A nanobody against a thioesterase domain-containing protein

An arginine on a target loop, paired with an aspartate in the binder's CDR3, was the most distinctive residue of the site. The target was a thioesterase domain-containing protein from Pseudomonadota, and the site also took in a helix, a proline-rich loop and the strand that followed it.

Target sequence: MPETPEGFAPLNRTSPYLALVGPLFQKARPGRTLQVGMRIEARHANHAGAAHIGILCLLADIAMGYATALSTEPPTPVGTVNLSLDFVSTAKVGDWIESEVEVVRVGRRLAFASCYLLVEGRRVARASTALNVVAQT

Starting nanobody: EVQLVESGGGLVQPGRSLTLSCAASGFTIDFIWMGWYRQAPGKQRELVAAIFGGRTNYADSVKGRFTISRDNAKNSIYLQMNSLRPEDTALYYCAAIDAFHGDRIEYWGQGTQVTVSS

All structures and effects on binding were computed from a model's assessment of the interface, and none was measured. Numbering ran sequentially along each chain, with no antibody scheme. Each variant was made from, and compared with, the best design up to that point, called the working design.

1. The binder was changed by F52E, replacing a CDR2 phenylalanine that rested against target L70. What followed was a large impairment of predicted binding. The variant could not be placed on the target with confidence, so its contacts were unknown. A charged carboxylate was probably a poor partner for the leucine.

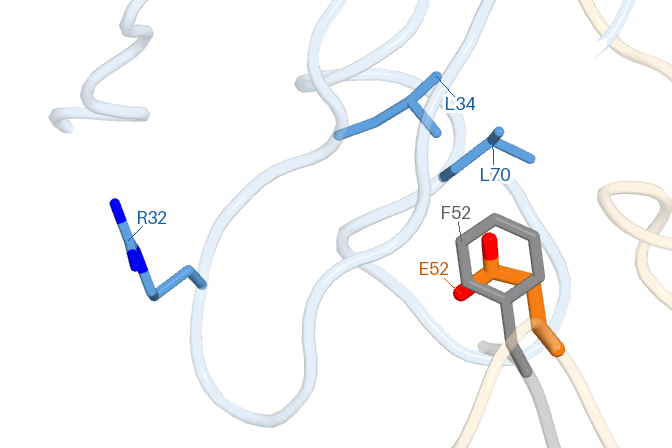
F52E beside target R32, L34 and L70, with the old side chain in gray, the new one in orange and target residues in blue. The close-ups each come from a single predicted structure, whose polar contacts are dashed; only those that persist from model to model count as bonds in the text.

2. G102Y added a ring at a CDR3 position that shared a backbone hydrogen bond with target V78. Its modelled effect against the target was favorable, and it became the working design. Y102 kept that bond and lay against target G79 and V134, while binder D98 reached target Y66 and binder D103 met target R13. The ring probably helped by covering surface that glycine had left open.

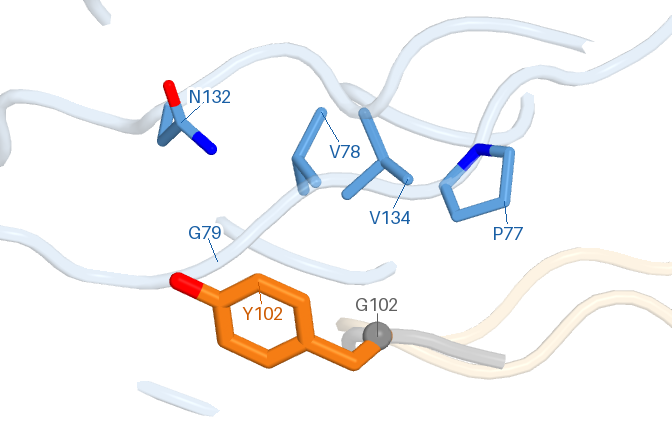
G102Y with target V78, G79 and V134.

3. The F100G variant removed a CDR3 ring that touched target R13, L18, I62 and Y66. The computed verdict was an improved binder, and the substitution was carried forward. G100 made a backbone hydrogen bond with target V78, and binder H101 gained hydrogen bonds to target D61 and contact with I62, although binder D98 lost target Y66. Shedding the ring may have let the loop settle against the strand and helix.

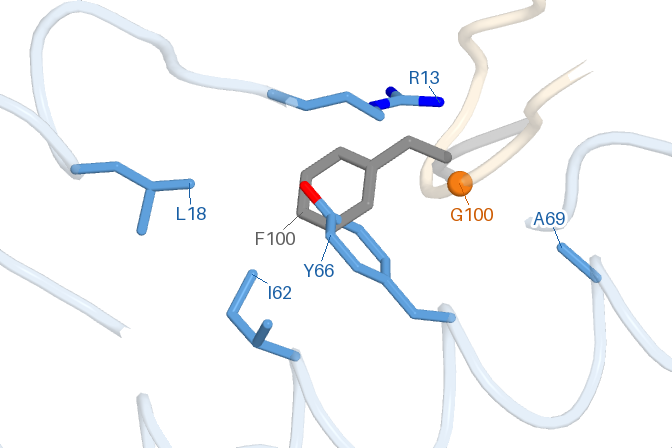
F100G with target R13, L18, I62 and Y66.

4. D103Y replaced a CDR3 aspartate that formed a salt bridge with target R13. Its predicted effect on binding was entered as roughly null, and it was not adopted. Y103 only grazed target R13, Y66 and P77, while the backbone of binder F31 gained a hydrogen bond to target R13, possibly offsetting the lost charge pair.

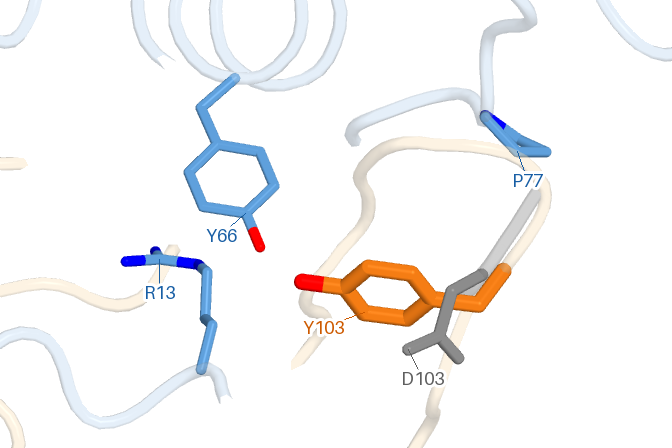
D103Y with target R13, Y66 and P77.

5. The binder was changed by I32N, at a CDR1 residue that just brushed target N12. Weaker predicted binding followed. The asparagine made the same faint contact, so the interface did not explain the loss.

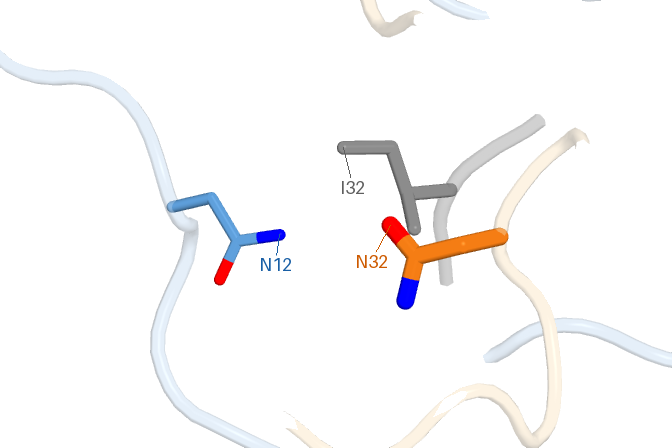
I32N with target N12.

6. R104P replaced a CDR3 arginine that lay against target P77 and Q136 and hydrogen-bonded to Q136 and the P75 backbone. Against this target it was modelled as unfavorable. Proline kept the packing but neither hydrogen bond. Binder H101 also lost target Y66, binder Y102 lost target V134, and binder D103 traded its salt bridge with target R13 for a backbone hydrogen bond. Proline's constrained backbone probably disturbed the neighboring stretch of CDR3.

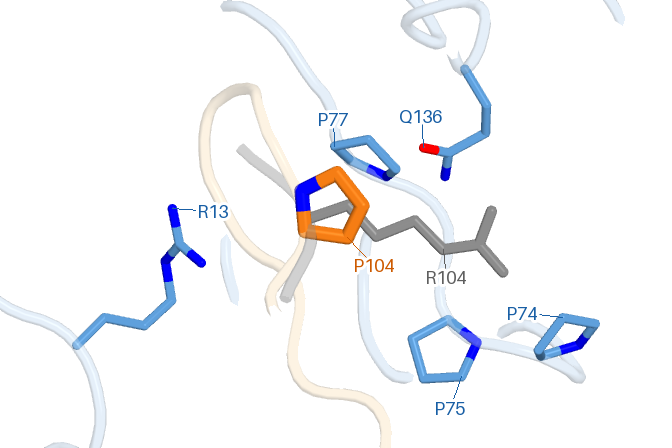
R104P with target P75, P77 and Q136.

7. The W33N variant replaced the CDR1 tryptophan that sat on target P74 and P75. The computed verdict was a severely impaired binder. N33 reached only P75, and new contacts from binder L47 to target E73 and binder F52 to target L34 did not compensate. Proline rings stack well on aromatic faces, and a small amide likely offered too little surface.

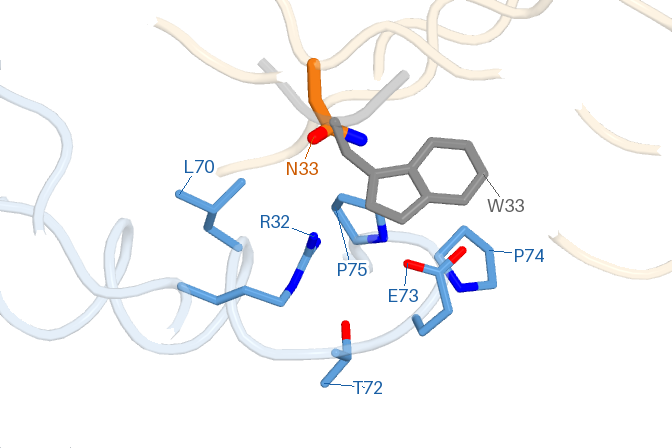
W33N with target E73, P74 and P75.

8. I32Y put an aromatic ring where the binder's isoleucine had lightly touched target N12. Its predicted effect was entered as strongly unfavorable. No reliable placement of the binder emerged. Since asparagine had also fared worse here, isoleucine may have mattered for shaping CDR1 between binder F31 and W33, both of which touched the target.

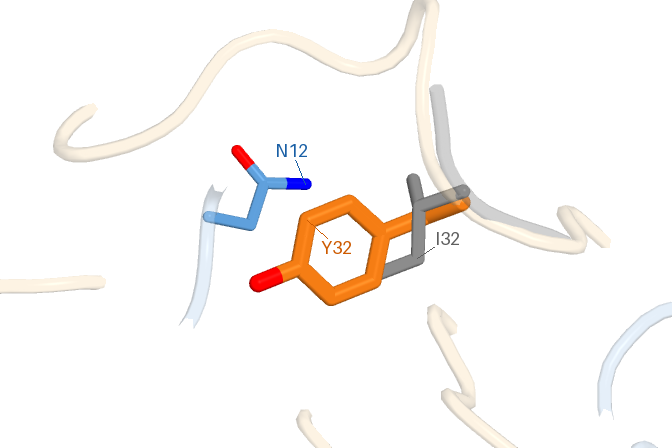
I32Y laid onto the earlier design's pose, with target N12.

9. The binder was changed by D103G, removing the side chain that paired with target R13. What followed for modelled binding was impairment. G103 scarcely reached target R13 and P77, and binder H101 lost contact with target Y66. Tyrosine had given up the same salt bridge at no clear cost, so added flexibility in the loop was a likelier cause than the missing charge alone.

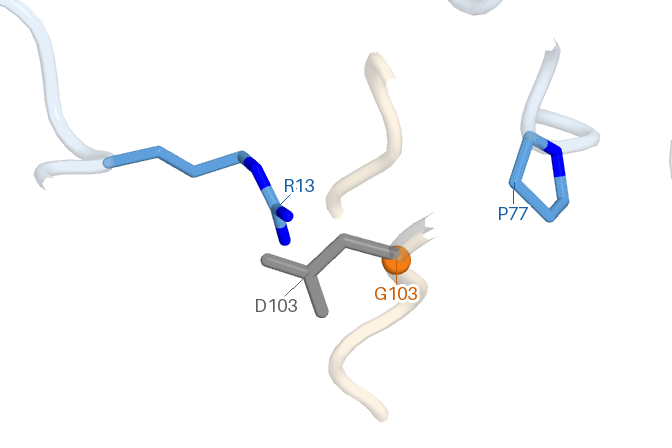
D103G with target R13 and P77.

10. D98G removed a CDR3 side chain that leaned on target R13. The prediction against the target was unfavorable. G98 retained only a marginal contact with the arginine. The aspartate had probably supplied both contact surface and a complementary negative charge.

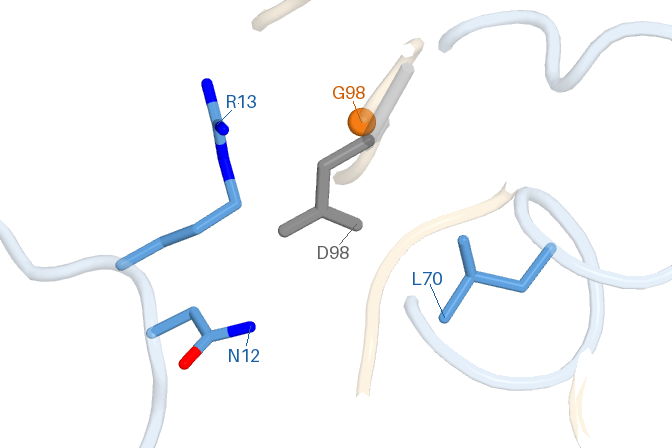
D98G with target N12, R13 and L70.

11. The W33Y variant put a smaller aromatic in place of the binder's tryptophan over target P74 and P75. The computed verdict was an impaired binder. Y33 touched target E73 and P75 and hydrogen-bonded to E73, but missed P74, and binder H101 lost a hydrogen bond to target D61. The loss was milder than with asparagine, suggesting that one ring did part of the work of tryptophan's two.

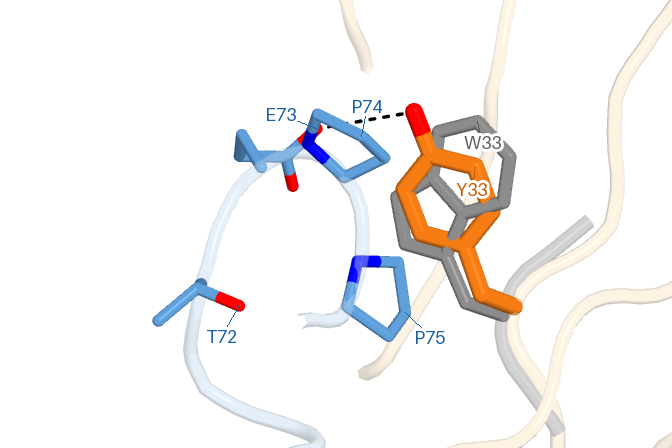
W33Y with target E73, P74 and P75.

12. W33K exchanged the same tryptophan, on target P74 and P75, for a flexible, positively charged side chain. Its effect on predicted binding was entered as strongly unfavorable. The complex was too uncertain for contacts to be read. Any attraction to nearby target E73 apparently could not replace a broad, flat face against the prolines.

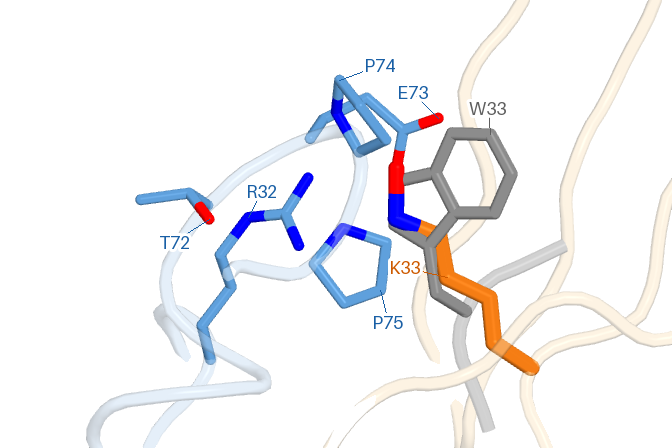
W33K with target E73, P74 and P75.

13. The binder was changed by N57Y, at a CDR2 position that hardly reached target E73. An enhancement of predicted binding followed, and this variant became the working design. Y57 packed against target E73, as did binder framework residue L47, and binder R55 met target S71. The larger side chain probably closed a gap at this edge of the interface.

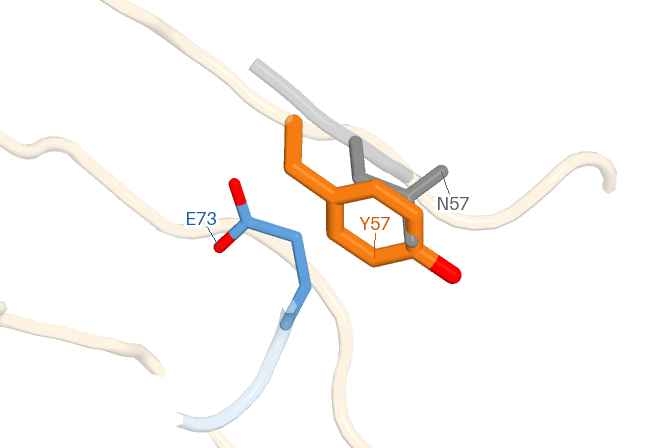
N57Y with target E73.

14. D103Y was made again, now in a working design whose aspartate only skimmed target R13 and P77. The modelled result against the target was strongly unfavorable. Y103 made glancing contact with target Y66 and P77, and the binder shifted. Binder F31 lost its backbone hydrogen bond to target N12, and binder R55 lost both target S71 and its salt bridge with target E73. Because this substitution had been neutral earlier, the arrangement reached with Y57 may have been less able to accommodate a ring here.

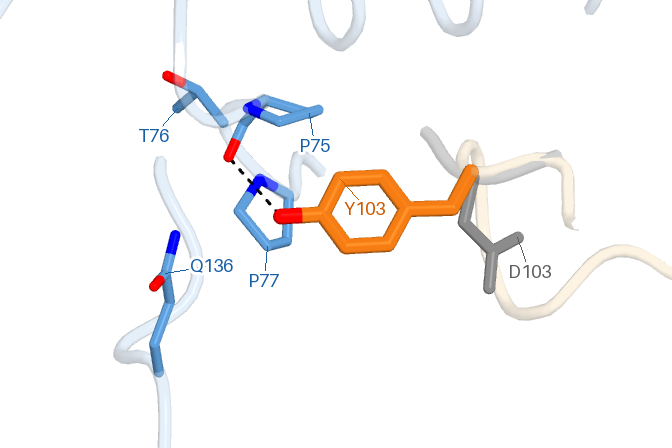
D103Y with the old binder laid onto the new pose, beside target P75, T76, P77 and Q136.

15. The G53Q variant added a side chain at a CDR2 glycine in slight contact with target A28. The computed verdict was a roughly equivalent binder, and the working design stood. Q53 settled against A28, but that small contact seemed to add little.

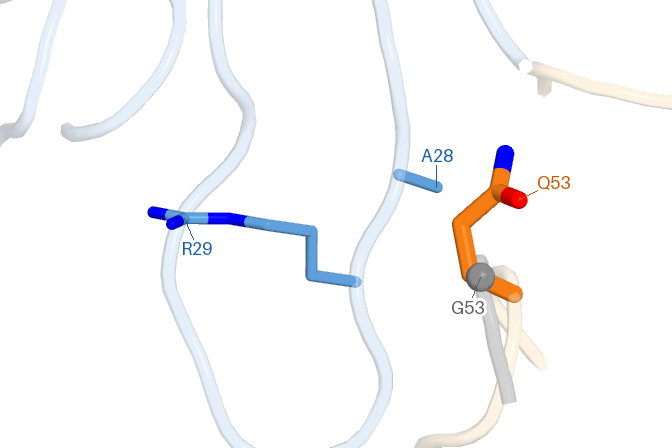
G53Q with target A28 and R29.

The best design overall was variant 13, carrying N57Y+F100G+G102Y. Its predicted binding was far better than that of the starting nanobody, and its interface was modelled with confidence.

Final nanobody: EVQLVESGGGLVQPGRSLTLSCAASGFTIDFIWMGWYRQAPGKQRELVAAIFGGRTYYADSVKGRFTISRDNAKNSIYLQMNSLRPEDTALYYCAAIDAGHYDRIEYWGQGTQVTVSS

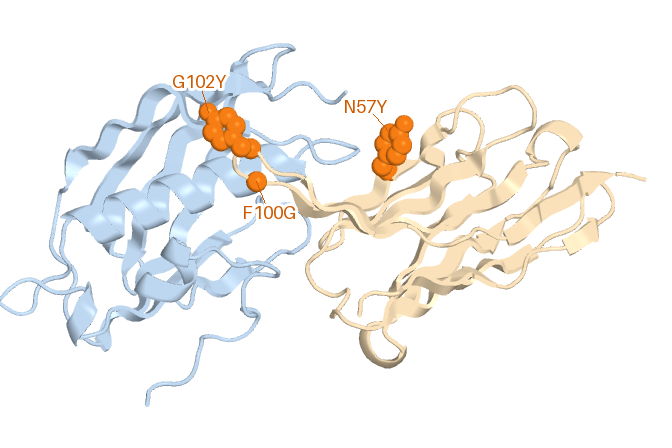
The whole final complex, with the target in pale blue, the binder in pale orange and the side chains that differ from the start as orange spheres.

Against this target, the predictions favored a CDR3 whose backbone paired with the strand at target V78, with glycine at binder position 100 and a tyrosine at 102 covering target G79 and V134. Between them, binder H101 sat against the target helix from D61 to Y66, although it was never varied. On either side, the models preferred binder D98, an acid beside target R13, and binder R104, a long hydrogen-bond donor reaching the backbone of target P75.

Outside CDR3, the predictions favored aromatic side chains on the binder: W33 on target P74 and P75, F52 on target L70, and Y57 on target E73. Binder F31 also packed against the target but went untested. The models disfavored smaller or charged replacements for binder W33, an acid at 52, proline at 104, and glycine at 98 or 103. Light contact did not make a binder position free to change: isoleucine at 32 outperformed both alternatives, and tyrosine at 103 was tolerated in one working design but predicted to be very costly in the next.